# A minibinder against a dihydrodipicolinate synthase family protein

The starting design was a 71-residue minibinder that laid its first β-strand alongside a strand of its target, a dihydrodipicolinate synthase family protein from Agromyces sp. Soil535.

Target sequence: MNTIATETGLGIVLQDYPVASRVSVTSSHVIEIVGRSDAIVAVKSEAPPTSVAISDITTATDLPVFGGLGGLGLLDELAAGSAGAMTGFSFPEVLSRVVTAWRSGGYEDARTHYIEWLPLVNFEAQPGIGIAIRKASLHLRGIFGSEAVREPGPTMTDVLWSMLRQHHRFLPTHNGRN

Starting binder: SFVFSALANDDGEAVVYYEGEIYDFSDNDSSDPDRRFERLPDGTVVVTFRDANGNRVVFVIDQDGSFVIIR

A model of the two together, with the target as the first chain:
Amino acid sequence: MNTIATETGLGIVLQDYPVASRVSVTSSHVIEIVGRSDAIVAVKSEAPPTSVAISDITTATDLPVFGGLGGLGLLDELAAGSAGAMTGFSFPEVLSRVVTAWRSGGYEDARTHYIEWLPLVNFEAQPGIGIAIRKASLHLRGIFGSEAVREPGPTMTDVLWSMLRQHHRFLPTHNGRN
Amino acid sequence: SFVFSALANDDGEAVVYYEGEIYDFSDNDSSDPDRRFERLPDGTVVVTFRDANGNRVVFVIDQDGSFVIIR
């Protein structure tokens, strides 16, 4: 579990991020930590199965709980009581529209908005390469000036670029809201 | 607010989505005390900005793409 504490009166987001080790943090442990600290103002929960973990934490605390994992579980995490998402998806405003649709129209409205973007959400969620794909997608959006393909670690291949451009070709059109 | 997002690249750029707005950062724009970019020795990126209400917000962005918000 990764937590950054602040000493200035600012709130702290407790981040429950599973580490590939023999030690893991359970929902019970997160609930205990939150109960002992007035400085924690939210929880980011990414421990699979995420909708179970979120349901446990939201049942036991009054704090908002956010999902992550690129928004891949967003619809089910909302149904489990999450407040929204803290994640690196390349169209975060789309995730915001899904959450807004959930709050105004419930499951069916959120599902309708979400499903159009799920192919890109899923493509970006691939282990080991997802960060590179997100950087490339932000570059295609014009938000990053650099293609960022020479970074340490895995980089975009011609195959991944071709797939990413195909995903971008099929993105939904919105009335000037993009 | 319901969605927060952040990512930084190795070319001195970062982006944050906070309270419905996208904020861009570059390491060559560090002259503005209300819009700062700093890369720490371990590769962590710290960006600072003021939100729409003038409140100072800090994002701490890890090399592996996770982030935290300090407000």

Binder F2 and F4 made backbone hydrogen bonds with target A85 and T87. Binder V3 and Y17 rested against the helix bearing target S96, while binder L7, E13 and V15 gathered around target F144. All structures here were modelled, and every effect on binding was predicted from those models rather than measured.

## Around target F144

The first candidate, L7M/T44S/I70V, left predicted affinity essentially unchanged, so the starting design remained the incumbent. Methionine covered the same target residues as leucine (R134, K135, L138 and F144), suggesting that this patch accepts either flexible hydrophobic side chain. Binder positions 44 and 70 made little or no contact.

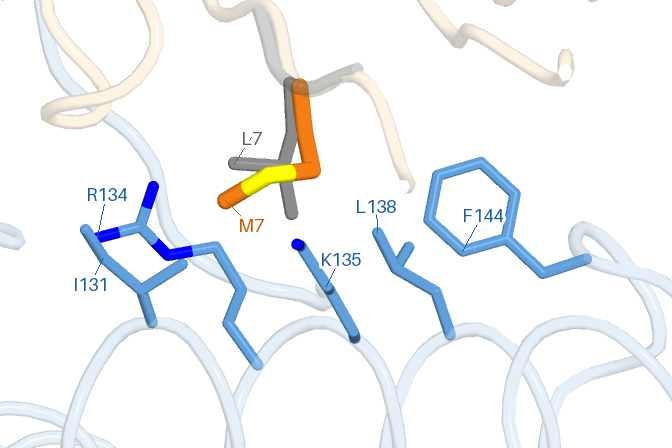
L7M beside target R134, K135, L138 and F144, with the old side chain gray, the new one orange and target residues blue. The close-ups each come from a single predicted structure, whose polar contacts are dashed; only those that persist from model to model count as bonds in the text.

With A14E/D24E, predicted affinity decreased. Binder E24 reached target I143, but position 14 lost its faint touch on F144. Binder L7 also slipped off target R134 and K135, and binder S5 off P92, losses that may have outweighed the new contacts.

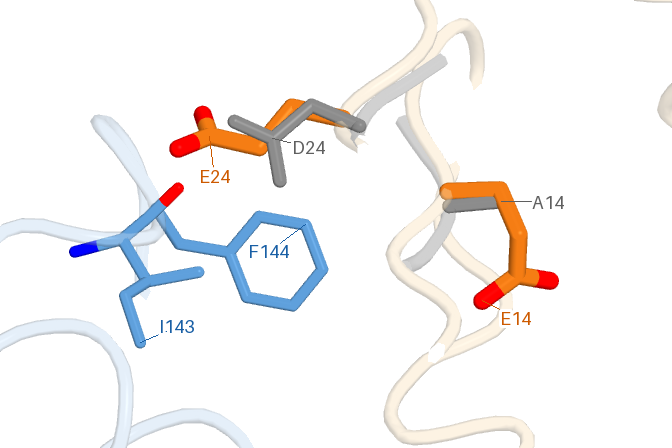
D24E and A14E with target I143 and F144.

## The N-terminus and the periphery

F2P/Q63D/I70N was predicted to stabilize the complex and became the incumbent. Proline kept phenylalanine's backbone bond to target A85 and its packing on V99 and R103, so an aromatic ring seemed unnecessary there. Binder D63 formed a salt bridge with target R150, where glutamine had only grazed I131, and binder S1 gained a hydrogen bond to target S96. Binder N70 remained marginal. Charge pairing is a plausible contributor, but no mutation was tested alone.

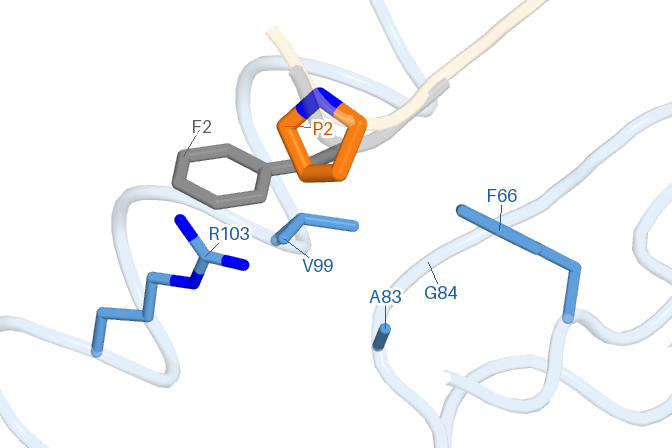
F2P among target F66, A83, G84, V99 and R103.

Predicted affinity was lower for I22V/D63P/R71E. Proline removed the salt bridge to target R150, the shorter V22 lost its light contacts around target I143, and E71 still only brushed the target's T8 and G9. The missing bridge is the most obvious suspect.

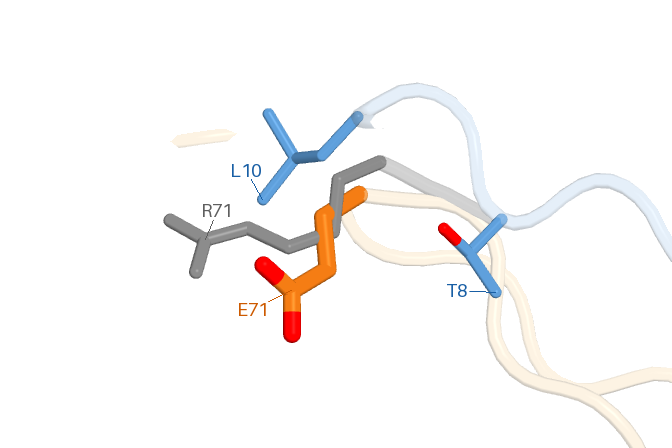
R71E near target T8 and L10.

Y23R/V68G increased predicted affinity and was carried forward as the new incumbent. Neither new residue held a steady contact, and the old valine had merely skimmed target T6. Their neighbours gained packing, however: binder I22 on target I143 and binder I69 on target M86. Any benefit was probably indirect, through how the sheet settled.

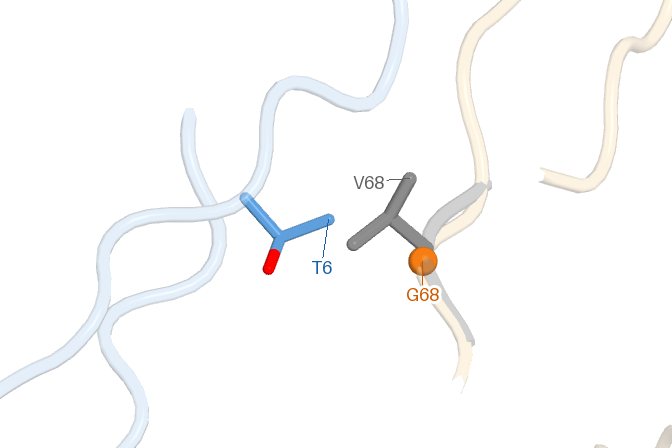
V68G near target T6.

## The paired strand and its neighbours

F4P/N28D/N70V was predicted to destabilize the complex severely. Binder F4 had packed on target F66 and M86 and bonded to the backbone of A85 and T87; proline kept only the M86 contact. It has no amide hydrogen and fits poorly within a β-strand, which likely explains much of the loss. Binder position 70 also gave up the packing it had by then made on target E7, while position 28 stayed clear of the interface.

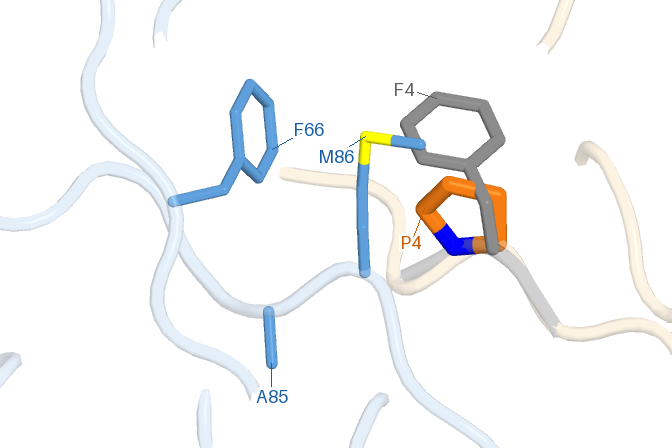
F4P with target F66, A85 and M86.

Predicted affinity fell sharply with E13R/F67Q, and the binder shifted its pose. Arginine still lay on target F144 but lacked glutamate's hydrogen bonds to the backbone of G145 and S146, whose amides would suit an acceptor. Glutamine scarcely reached the target where binder F67 had packed on M86 and T87, and binder I69 left M86 too. Either mutation could have been responsible.

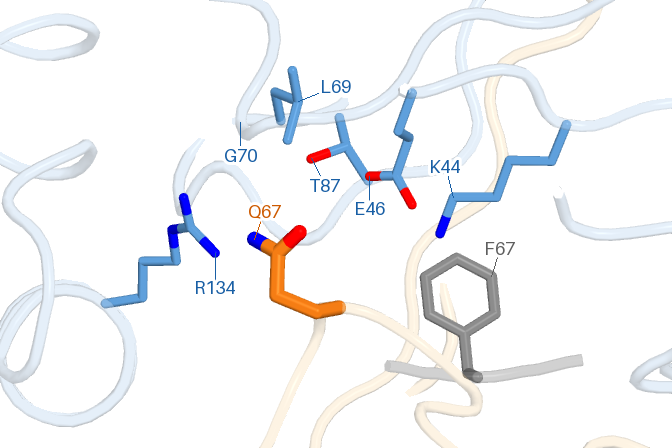
F67Q near target K44, T87 and R134, with the old binder laid onto the new pose.

For V3F/S5E/Y17F, predicted affinity was much lower. Binder F3 spread beyond valine's contacts with target L95 and S96 onto A85, T87 and P92. Binder E5 traded serine's hydrogen bond to the T87 backbone for one to F89, F17 lost the bond to target S96, and binder L7 left target L138. Larger side chains may have crowded the paired strand, with a charge forced into a snug site.

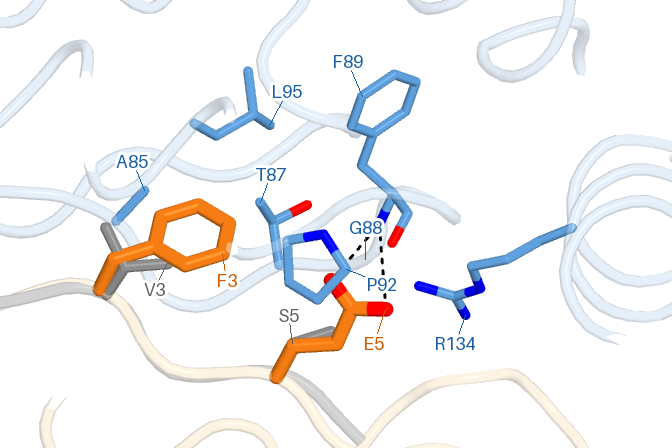
V3F and S5E among target A85, T87, F89, P92 and L95.

## The flanking helices and loop

Y17F/R39H made no appreciable difference to predicted affinity, and the incumbent stayed. Phenylalanine kept the packing on target P92, E93 and S96 without tyrosine's hydrogen bond, while histidine removed a positive charge near target R150. Unless these effects cancelled, the hydroxyl was dispensable, which points to positions 3 and 5 in the previous candidate.

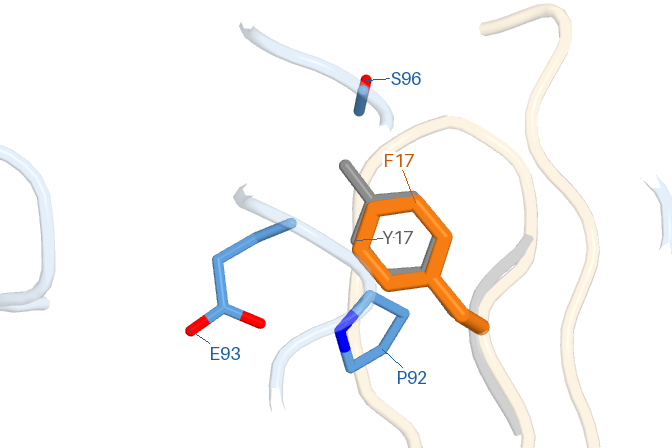
Y17F against target P92, E93 and S96.

E13L/V15L/D42E brought a large decrease in predicted affinity. Leucine 13 kept target F144 but could not hydrogen-bond to G145 and S146. The bulkier L15 added target L138 to valine's I143 and F144, while binder L7 lost L138 and binder N9 lost F144, perhaps through crowding. Position 42 shed only a faint contact with target R150.

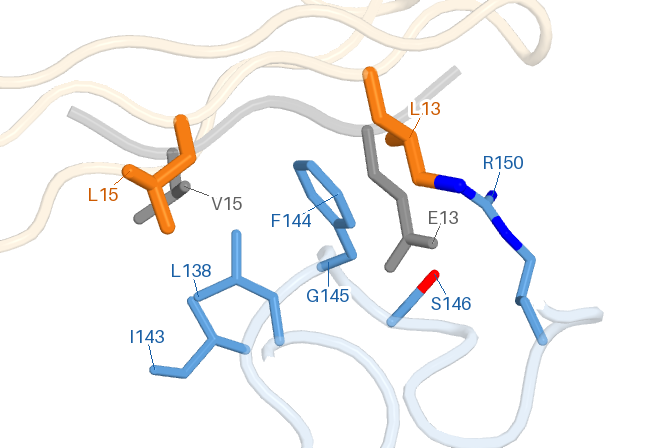
V15L and E13L with target L138, I143, F144, G145 and S146.

S1K/V3S/L7F was predicted to destabilize the complex greatly, and no reliable binding pose emerged. The mutations replaced the serine bonded to target S96, the valine against L95 and the leucine beside L138 and F144. Without a trustworthy structure, the cause could not be located.

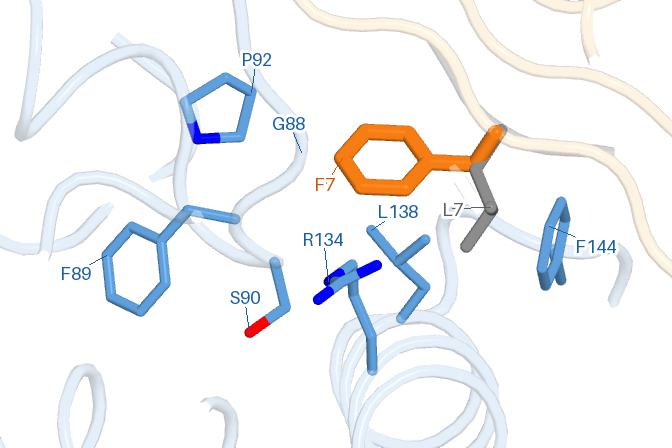
L7F with target P92, R134, L138 and F144.

## Beside target M86

Predicted affinity was far lower with F67Y/I69L. Tyrosine retained the packing on target M86 and T87 and added a hydrogen bond to the T87 backbone, whereas leucine 69 had only a glancing hold on M86. The cost of burying a hydroxyl or the looser packing might have contributed, but the contacts hardly explain so large a drop.

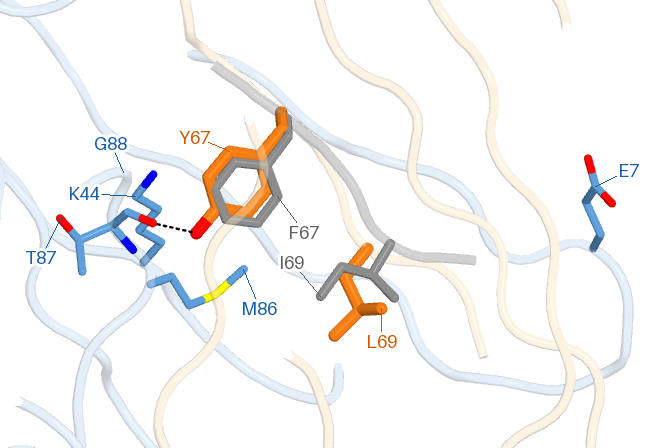
F67Y and I69L near target E7, K44, M86 and T87.

## The S96 helix and the S146 loop

V3S/D11T/Y17E decreased predicted affinity steeply. Binder S3 and E17 both hydrogen-bonded to target S96, but the packing on target L95 and E93 was gone. Threonine 11 lost aspartate's bond to target S146, and binder P2 lost its backbone bond to A85. Polar contacts seemed a poor substitute for hydrophobic cover on this helix.

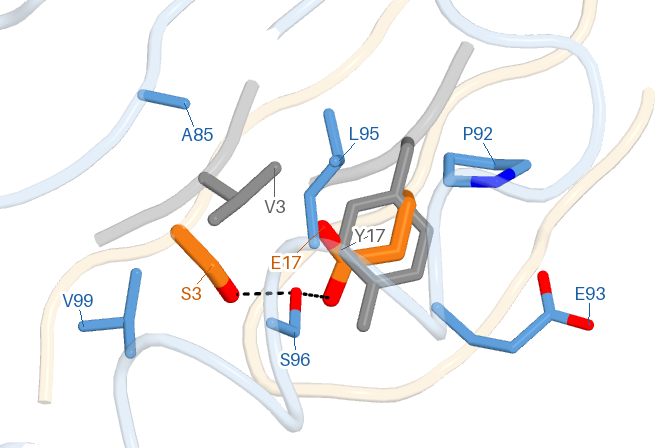
V3S and Y17E with target P92, E93, L95 and S96.

With N9V/D63W, predicted affinity was lower. Valine packed on target K135 and F144 but could not keep the hydrogen bond that binder N9 made to the S146 backbone in the incumbent. Tryptophan only grazed target I131 and P152. Binder D63 had itself been barely in reach of target R150 in this incumbent, so a broken salt bridge was a doubtful explanation.

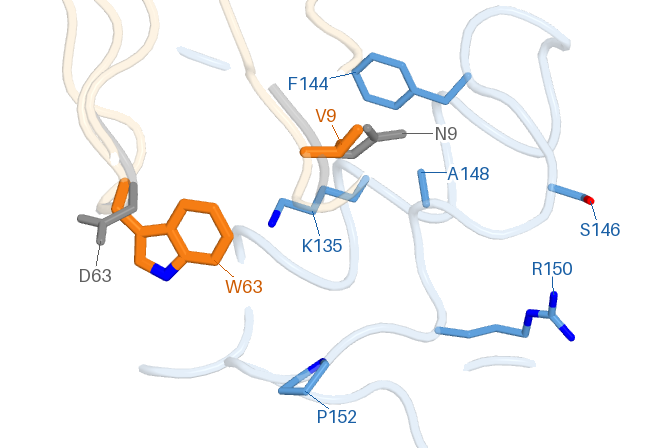
N9V and D63W with target K135, F144, S146, R150 and P152.

D11K/E13N/D63Y was also predicted to destabilize the complex. Lysine 11 exchanged the hydrogen bond to target S146 for packing on A148. Asparagine 13, shorter than glutamate and uncharged, kept F144 but lost the bonds to G145 and S146. Tyrosine 63 packed on target P152, apparently without making up for those losses.

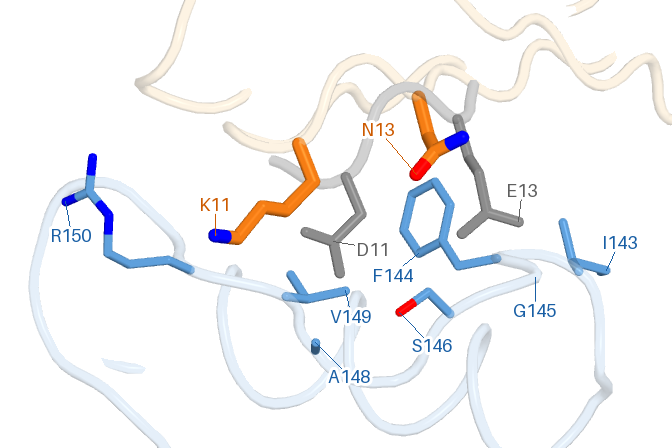
E13N and D11K along target F144, G145, S146 and A148.

## What the target wants

The best design carried F2P/Y23R/Q63D/V68G/I70N. Its predicted affinity was much higher than that of the starting design, and its interface was modelled with confidence.

Final binder: SPVFSALANDDGEAVVYYEGEIRDFSDNDSSDPDRRFERLPDGTVVVTFRDANGNRVVFVIDDDGSFGINR

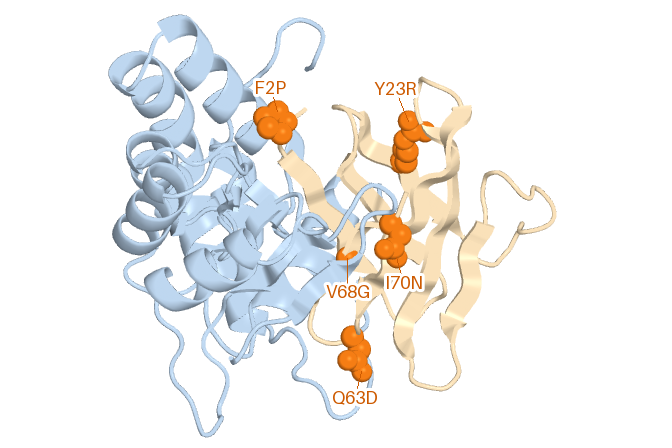
The whole final complex, with the target pale blue, the binder pale orange and side chains that differ from the start as orange spheres.

The predictions favor intact backbone pairing with target A85 and T87, with phenylalanine at binder position 4, a compact hydrophobic residue at 3 and a small polar one at 5. Proline suits position 2, just ahead of the strand. Binder F67 and I69 should cover target M86, with an aromatic ring at 17 against the S96 helix, leucine or methionine at 7 and valine at 15 beside target F144.

The target's G145–S146 loop appears to want hydrogen-bonding partners: binder N9, D11 and especially E13, since all three candidates replacing that glutamate had lower predicted affinity. Aspartate at 63, near target R150, is a more tentative preference.

The predictions argue against proline within the paired strand, extra bulk at 3, 5, 7 or 15, and polar replacements at 3, 17 or 67, even when these add contacts. Because the mutations came in groups, each of these preferences remains an inference.